Student: A tryptophan sits on a strand at this site of the target, ribosomal protein S18-alanine N-acetyltransferase from Sporomusaceae. What does an 80-residue minibinder need to fit the surface around it?

The target sequence is MTVFRKLQHSDLDVVDVINQASFSAPWSKGTMIMELNNPVTCYLALELDGVVIAYAGAWVILDEAHVTNVAVAPEFRRRGYGAQLVAVLKKNCYERGARRMTLEVRRSNVAALRVYEAQGFYQDGVRKGYYSDNGEDALILWNELERGMEDEGTTGTADTGLGNQL

The starting binder is MSPRQRRLLRYVEKHIEIVEGVAKLYDKGSRQYKMFMELLVKLRAIRFVAKNGDLSDAEVRAYYAQVNEIRDDVVAIMKQ

In silico complex, binder last:
Amino acid sequence: MTVFRKLQHSDLDVVDVINQASFSAPWSKGTMIMELNNPVTCYLALELDGVVIAYAGAWVILDEAHVTNVAVAPEFRRRGYGAQLVAVLKKNCYERGARRMTLEVRRSNVAALRVYEAQGFYQDGVRKGYYSDNGEDALILWNELERGMEDEGTTGTADTGLGNQL
Amino acid sequence: MSPRQRRLLRYVEKHIEIVEGVAKLYDKGSRQYKMFMELLVKLRAIRFVAKNGDLSDAEVRAYYAQVNEIRDDVVAIMKQ
Repeated sequence: MTVFRKLQHSDLDVVDVINQASFSAPWSKGTMIMELNNPVTCYLALELDGVVIAYAGAWVILDEAHVTNVAVAPEFRRRGYGAQLVAVLKKNCYERGARRMTLEVRRSNVAALRVYEAQGFYQDGVRKGYYSDNGEDALILWNELERGMEDEGTTGTADTGLGNQL
Repeated sequence: MSPRQRRLLRYVEKHIEIVEGVAKLYDKGSRQYKMFMELLVKLRAIRFVAKNGDLSDAEVRAYYAQVNEIRDDVVAIMKQ
């Protein structure tokens, strides 16, 4: 049974494991503690049978949500969990006052791009040489958030944010 | 005041609260903290005008644009 809920400090050991499996330069657990204490953040966890398998978060700054991380544990990727996680994140950020959402994604990450396009994201820019590991460009995607998103609080989803773990 | 001006006032007041909250995460001697304080001065000036002035619709739109530019600056500072 999948459950979407607010990410809590008690989740951060599992989040650290997911981050190390997901990103080349993952945020430390100390950074994640500071993120959960930050008043502008909106973080959620996905549980499968009581185990956290994914999380996502954003900064809600005025009327914009800026996605920080979306990560699904490797063995659960490509099963739709990321798309649902993004859908719930959009709803939660809208409730926090966001009317637009943006993220960066690697140009080469075709799987993530397809998921974001299905979620209503469109490309509005490029940041050249954004990723320091290989000099790859980031595509800048935007989504116009709307009231009335469906009630989908129990369905699992896989995906990415600052990293490309779709 | 007009309904549009009242909405602008609430919008700027919400953004002041957000910037005040974010600034607290930074060391008071840091460059980022100083930049947030400069943005707060601008937001507080807009709040004063929205609260005490009699703004045309065009002026309300212009102030929304200024508040949205400040939002962009807040995000840019946080990404440093």

Tutor: All structures and binding effects here come from evaluating computer-modelled interfaces, not from measurement. The starting binder has no reliable placement on the target. Each candidate is built on, and compared with, the best design so far, called the reference.

Student: What does H15Q do in the binder's first helix?

Tutor: Predicted binding is about unchanged, so His15 stays. Neither version settles convincingly on the target, leaving no contacts to compare.

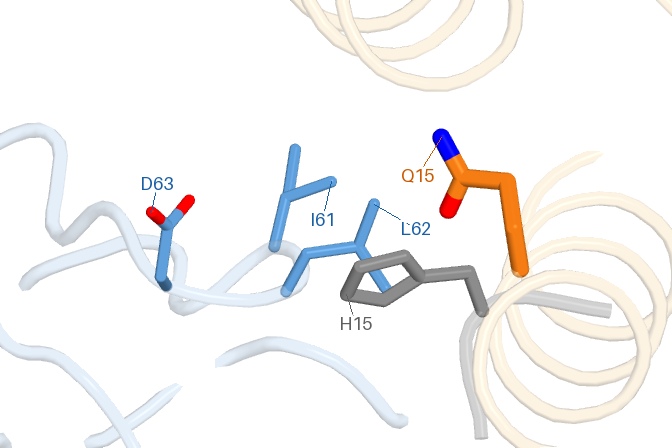
H15Q is shown near target Ile61, Leu62 and Asp63, with the old side chain gray, the new one orange and target residues blue. Each close-up shows one of several predicted models, with close polar atoms joined by dashes; the text counts only contacts that most of the models share.

Student: And V75A, in the third helix?

Tutor: It is predicted to diminish binding. Alanine offers less nonpolar surface than valine, but both placements are too uncertain to confirm that as the cause.

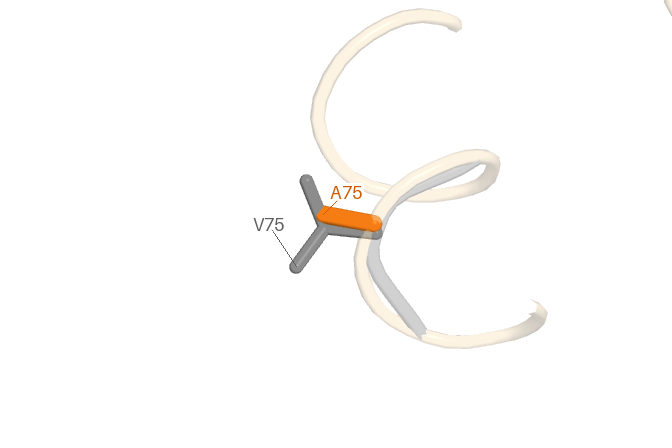
V75A is shown with the old binder laid onto the new pose and no target residue close enough to draw.

Student: What about R71V, on the same helix?

Tutor: This candidate is expected to be a weaker binder. A long, positive side chain becomes short and nonpolar, again without a trustworthy pose to explain the result.

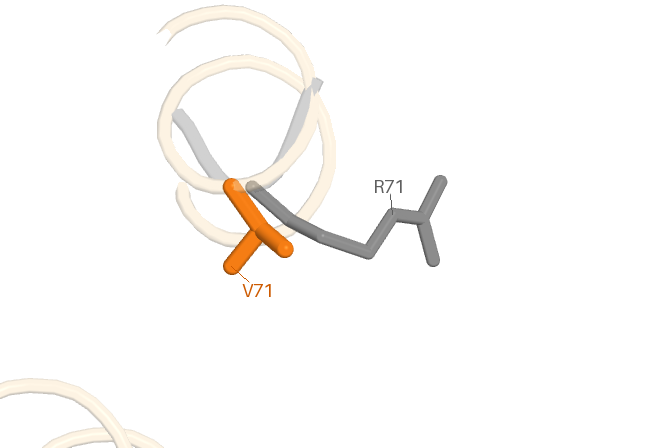
R71V appears with the old binder overlaid on the new pose and no target residue in drawing range.

Student: How does M78S fare?

Tutor: It too is predicted to diminish binding. Serine removes a flexible hydrophobic group from the third helix, though what either residue touches is unresolved.

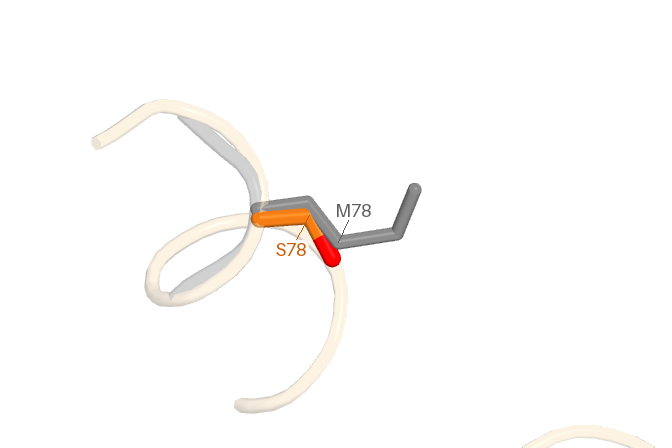
M78S is shown with the old binder superimposed on the new pose and no target residue near enough to include.

Student: What happens with Y11R, in the first helix?

Tutor: It is predicted to boost binding greatly and becomes the reference. The binder now has a well-defined pose, with its Arg11 lying against target Leu62 and forming a salt bridge to target Asp63. Arginine probably suits this loop because its hydrocarbon stem can cover the leucine while its positive tip meets the acid next door.

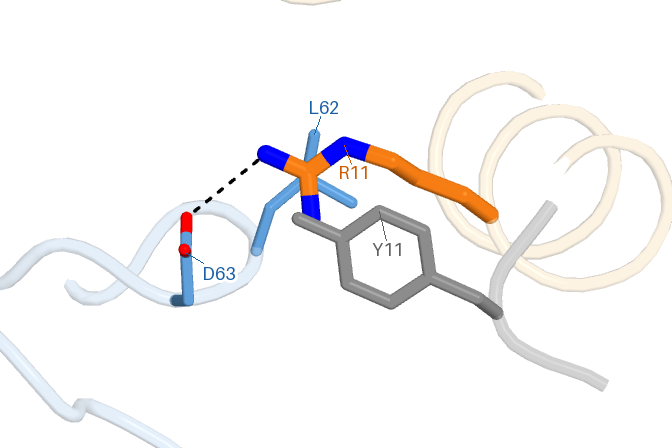
Y11R is shown beside target Leu62 and Asp63.

Student: And M35Q, in the second helix?

Tutor: Expected binding hardly moves, and the mutation is not kept. Neither methionine nor glutamine touches the target consistently, which may be why the added polarity matters little.

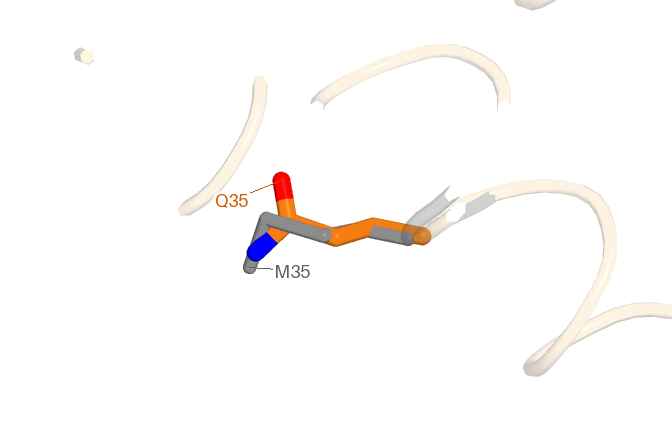
M35Q is shown with no target residue close enough to draw.

Student: What does I18M do in the first helix?

Tutor: It is expected to make a weaker binder. The binder's Ile18 rests against target Ile61 and Leu62; methionine keeps both and also reaches target Val40. The extra contact doesn't explain the loss, though a flexible chain may fit less snugly than a branched one.

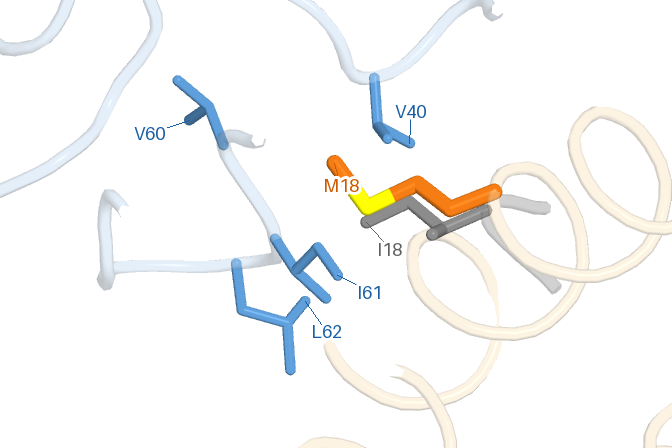
I18M is shown among target Val40, Val60, Ile61 and Leu62.

Student: What about R11S?

Tutor: That is predicted to diminish binding sharply. Serine loses the salt bridge and only grazes target Leu62. Binder Lys14 and Ile18 also come off Leu62, and binder Tyr26 leaves target Met34, suggesting that the arginine steadies the whole helix against the target.

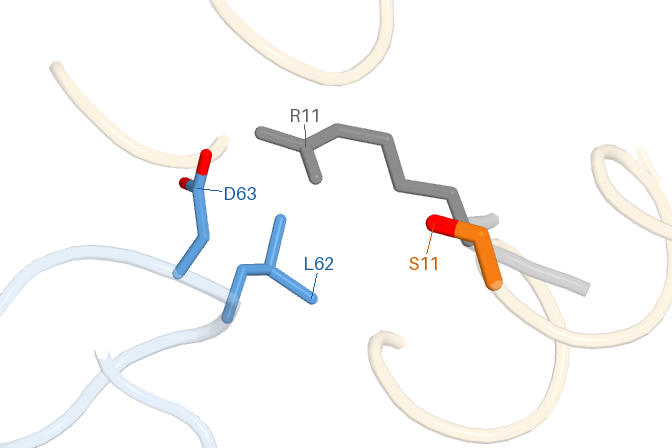
R11S appears next to target Leu62 and Asp63.

Student: How does I18V compare with the reference?

Tutor: A weaker binder is expected. Valine, one carbon smaller, gives up target Ile61 and Leu62 and merely brushes Val40. Binder Lys14 also loses target Leu62, and binder Tyr26 loses target Met34. Valine seems too short to fill the space.

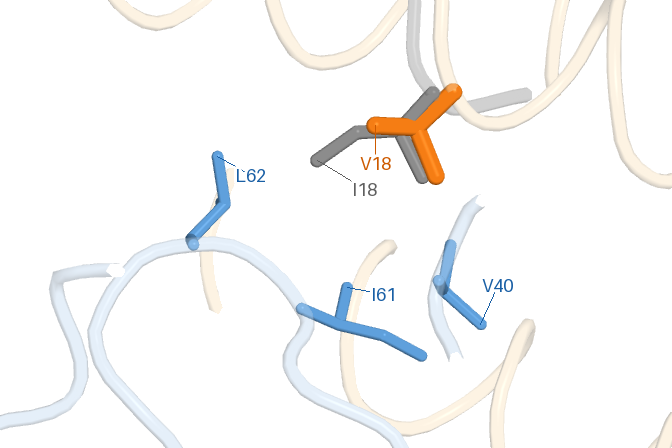
I18V is shown with target Val40, Ile61 and Leu62.

Student: And V67R, in the third helix?

Tutor: It is predicted to diminish binding greatly. Binder Val67 only skims target Leu62, yet with arginine the binder no longer has a dependable placement. Perhaps there is no room for a large charged group at that edge.

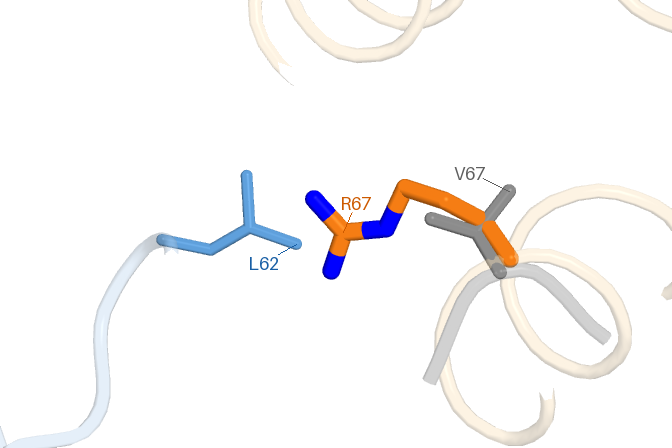
V67R is shown near target Leu62.

Student: What comes of L25V, in the first helix?

Tutor: It is predicted to boost binding, and joins Y11R in the reference. Binder Leu25 contacts target Asn37 and Asn38, whereas valine keeps Asn38 and trades Asn37 for Met34. That methionine is plausibly a better partner for a nonpolar side chain than an amide is.

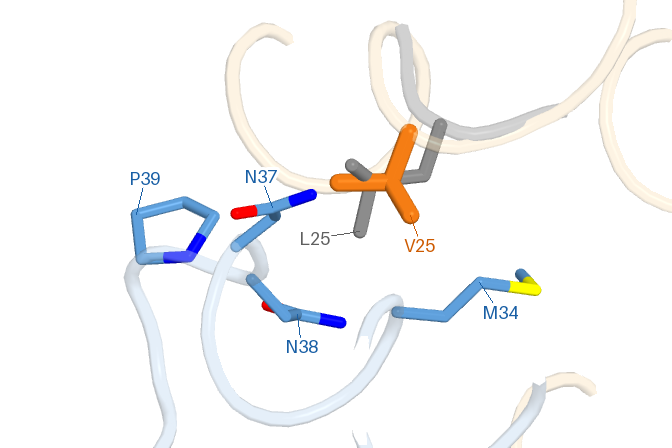
L25V is shown with target Met34, Asn37, Asn38 and Pro39.

Student: What does R11Q do to that reference?

Tutor: This candidate is expected to be a much weaker binder. Glutamine is fairly long and polar but uncharged, so the salt bridge to target Asp63 disappears, and little contact with Leu62 remains.

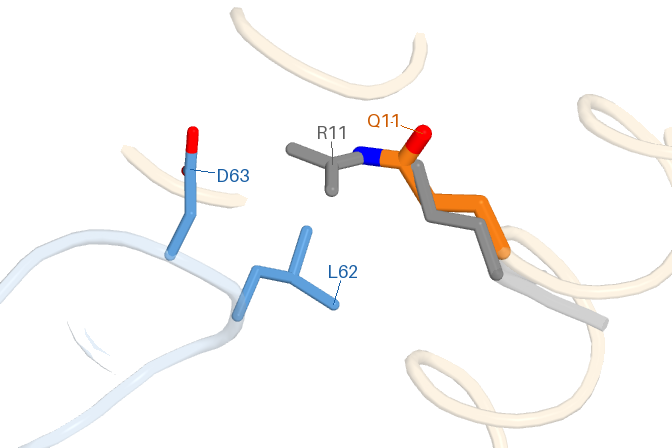
R11Q is shown beside target Leu62 and Asp63.

Student: And R11Y, which restores the starting residue?

Tutor: It is predicted to diminish binding by a wide margin. Tyrosine still lies against target Leu62 but cannot form the salt bridge to Asp63. Covering the leucine therefore seems insufficient without the charge pair.

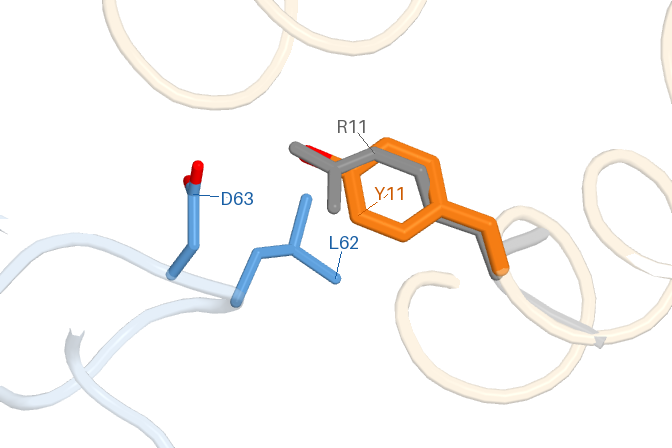
R11Y appears alongside target Leu62 and Asp63.

Student: How about I18L?

Tutor: A far weaker binder is expected. In this reference, binder Ile18 contacts target Leu62, and leucine touches both Ile61 and Leu62. However, binder Arg11 loses its salt bridge and its contact with Leu62, and binder Lys14 leaves Leu62 too. Moving a branch point, even at equal size, may shift the helix enough to disrupt its other contacts.

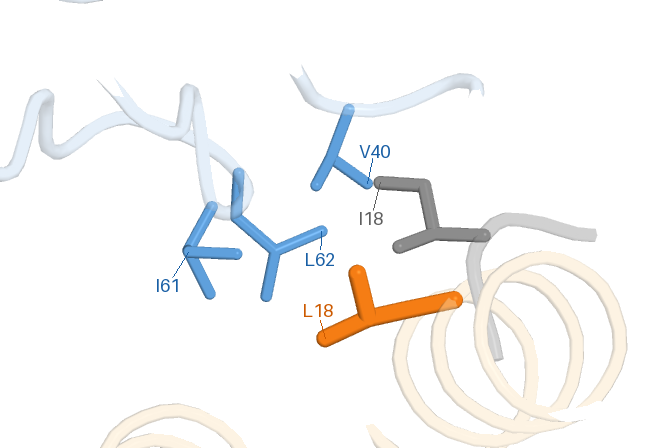
I18L is shown among target Val40, Ile61 and Leu62.

Student: What does H15L do?

Tutor: This candidate is expected to be a stronger binder, and the mutation is kept. Histidine and leucine both sit against target Leu62, so the contacts alone don't explain the gain. A fully nonpolar side chain may match that partner better, consistent with polar glutamine making no difference earlier, although that was in a binder without a settled pose.

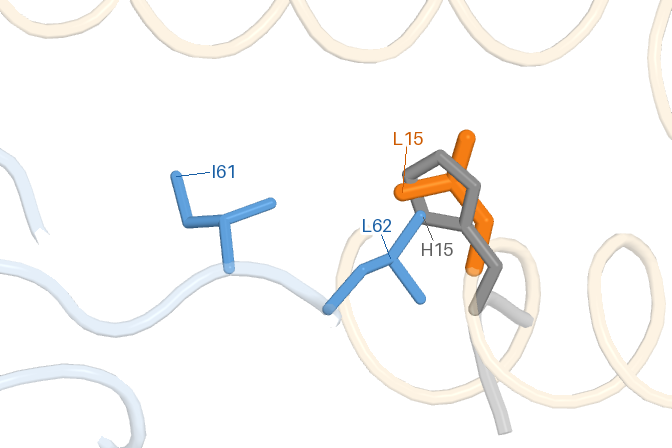
H15L is shown next to target Ile61 and Leu62.

Student: Which design comes out best overall?

Tutor: The one carrying Y11R+H15L+L25V. It is expected to be a much stronger binder than the start, and its interface is modelled with confidence.

Its sequence is MSPRQRRLLRRVEKLIEIVEGVAKVYDKGSRQYKMFMELLVKLRAIRFVAKNGDLSDAEVRAYYAQVNEIRDDVVAIMKQ

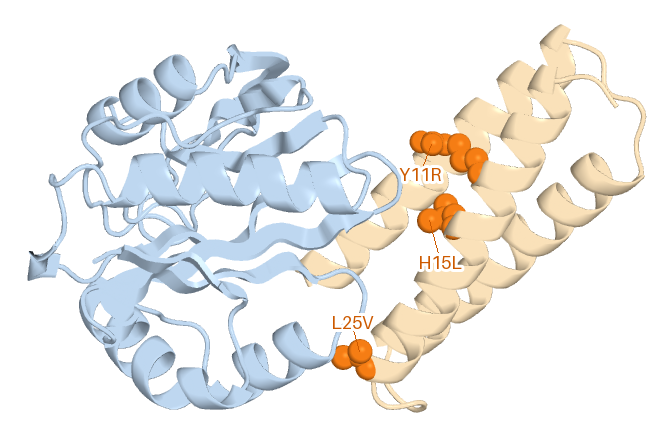
The whole final complex is shown with the target pale blue, the binder pale orange and the side chains changed by Y11R+H15L+L25V as orange spheres.

Student: So what does this target want from a binder?

Tutor: The predictions favor a first helix that surrounds target Leu62 with binder Arg11, Lys14, Leu15 and Ile18. Of the residues tried, position 11 wants arginine, which also pairs with target Asp63; position 15 prefers nonpolar leucine; and position 18 wants isoleucine's particular shape. Farther along, compact nonpolar residues fit, with binder Val22 on target Val40 and binder Val25 on target Met34 and Asn38.

The third helix covers the tryptophan, target Trp59, with binder Val75, Met78 and Lys79. Binder Arg71 forms salt bridges to target Asp63 and Glu64, and Lys79 forms one to target Glu104. These contacts may account for the early losses at 71, 75 and 78, though those poses were uncertain. Like charges remain close, binder Asp72 to target Glu64 and binder Lys79 to target Arg127, at an untested cost.

The predictions argue against removing the charge at 11 or 71, shrinking 75 or 78, reshaping 18, or putting arginine at 67. They favor closely fitted nonpolar side chains over the target's Leu62 and Trp59, with long, positive ones reaching the neighboring acids.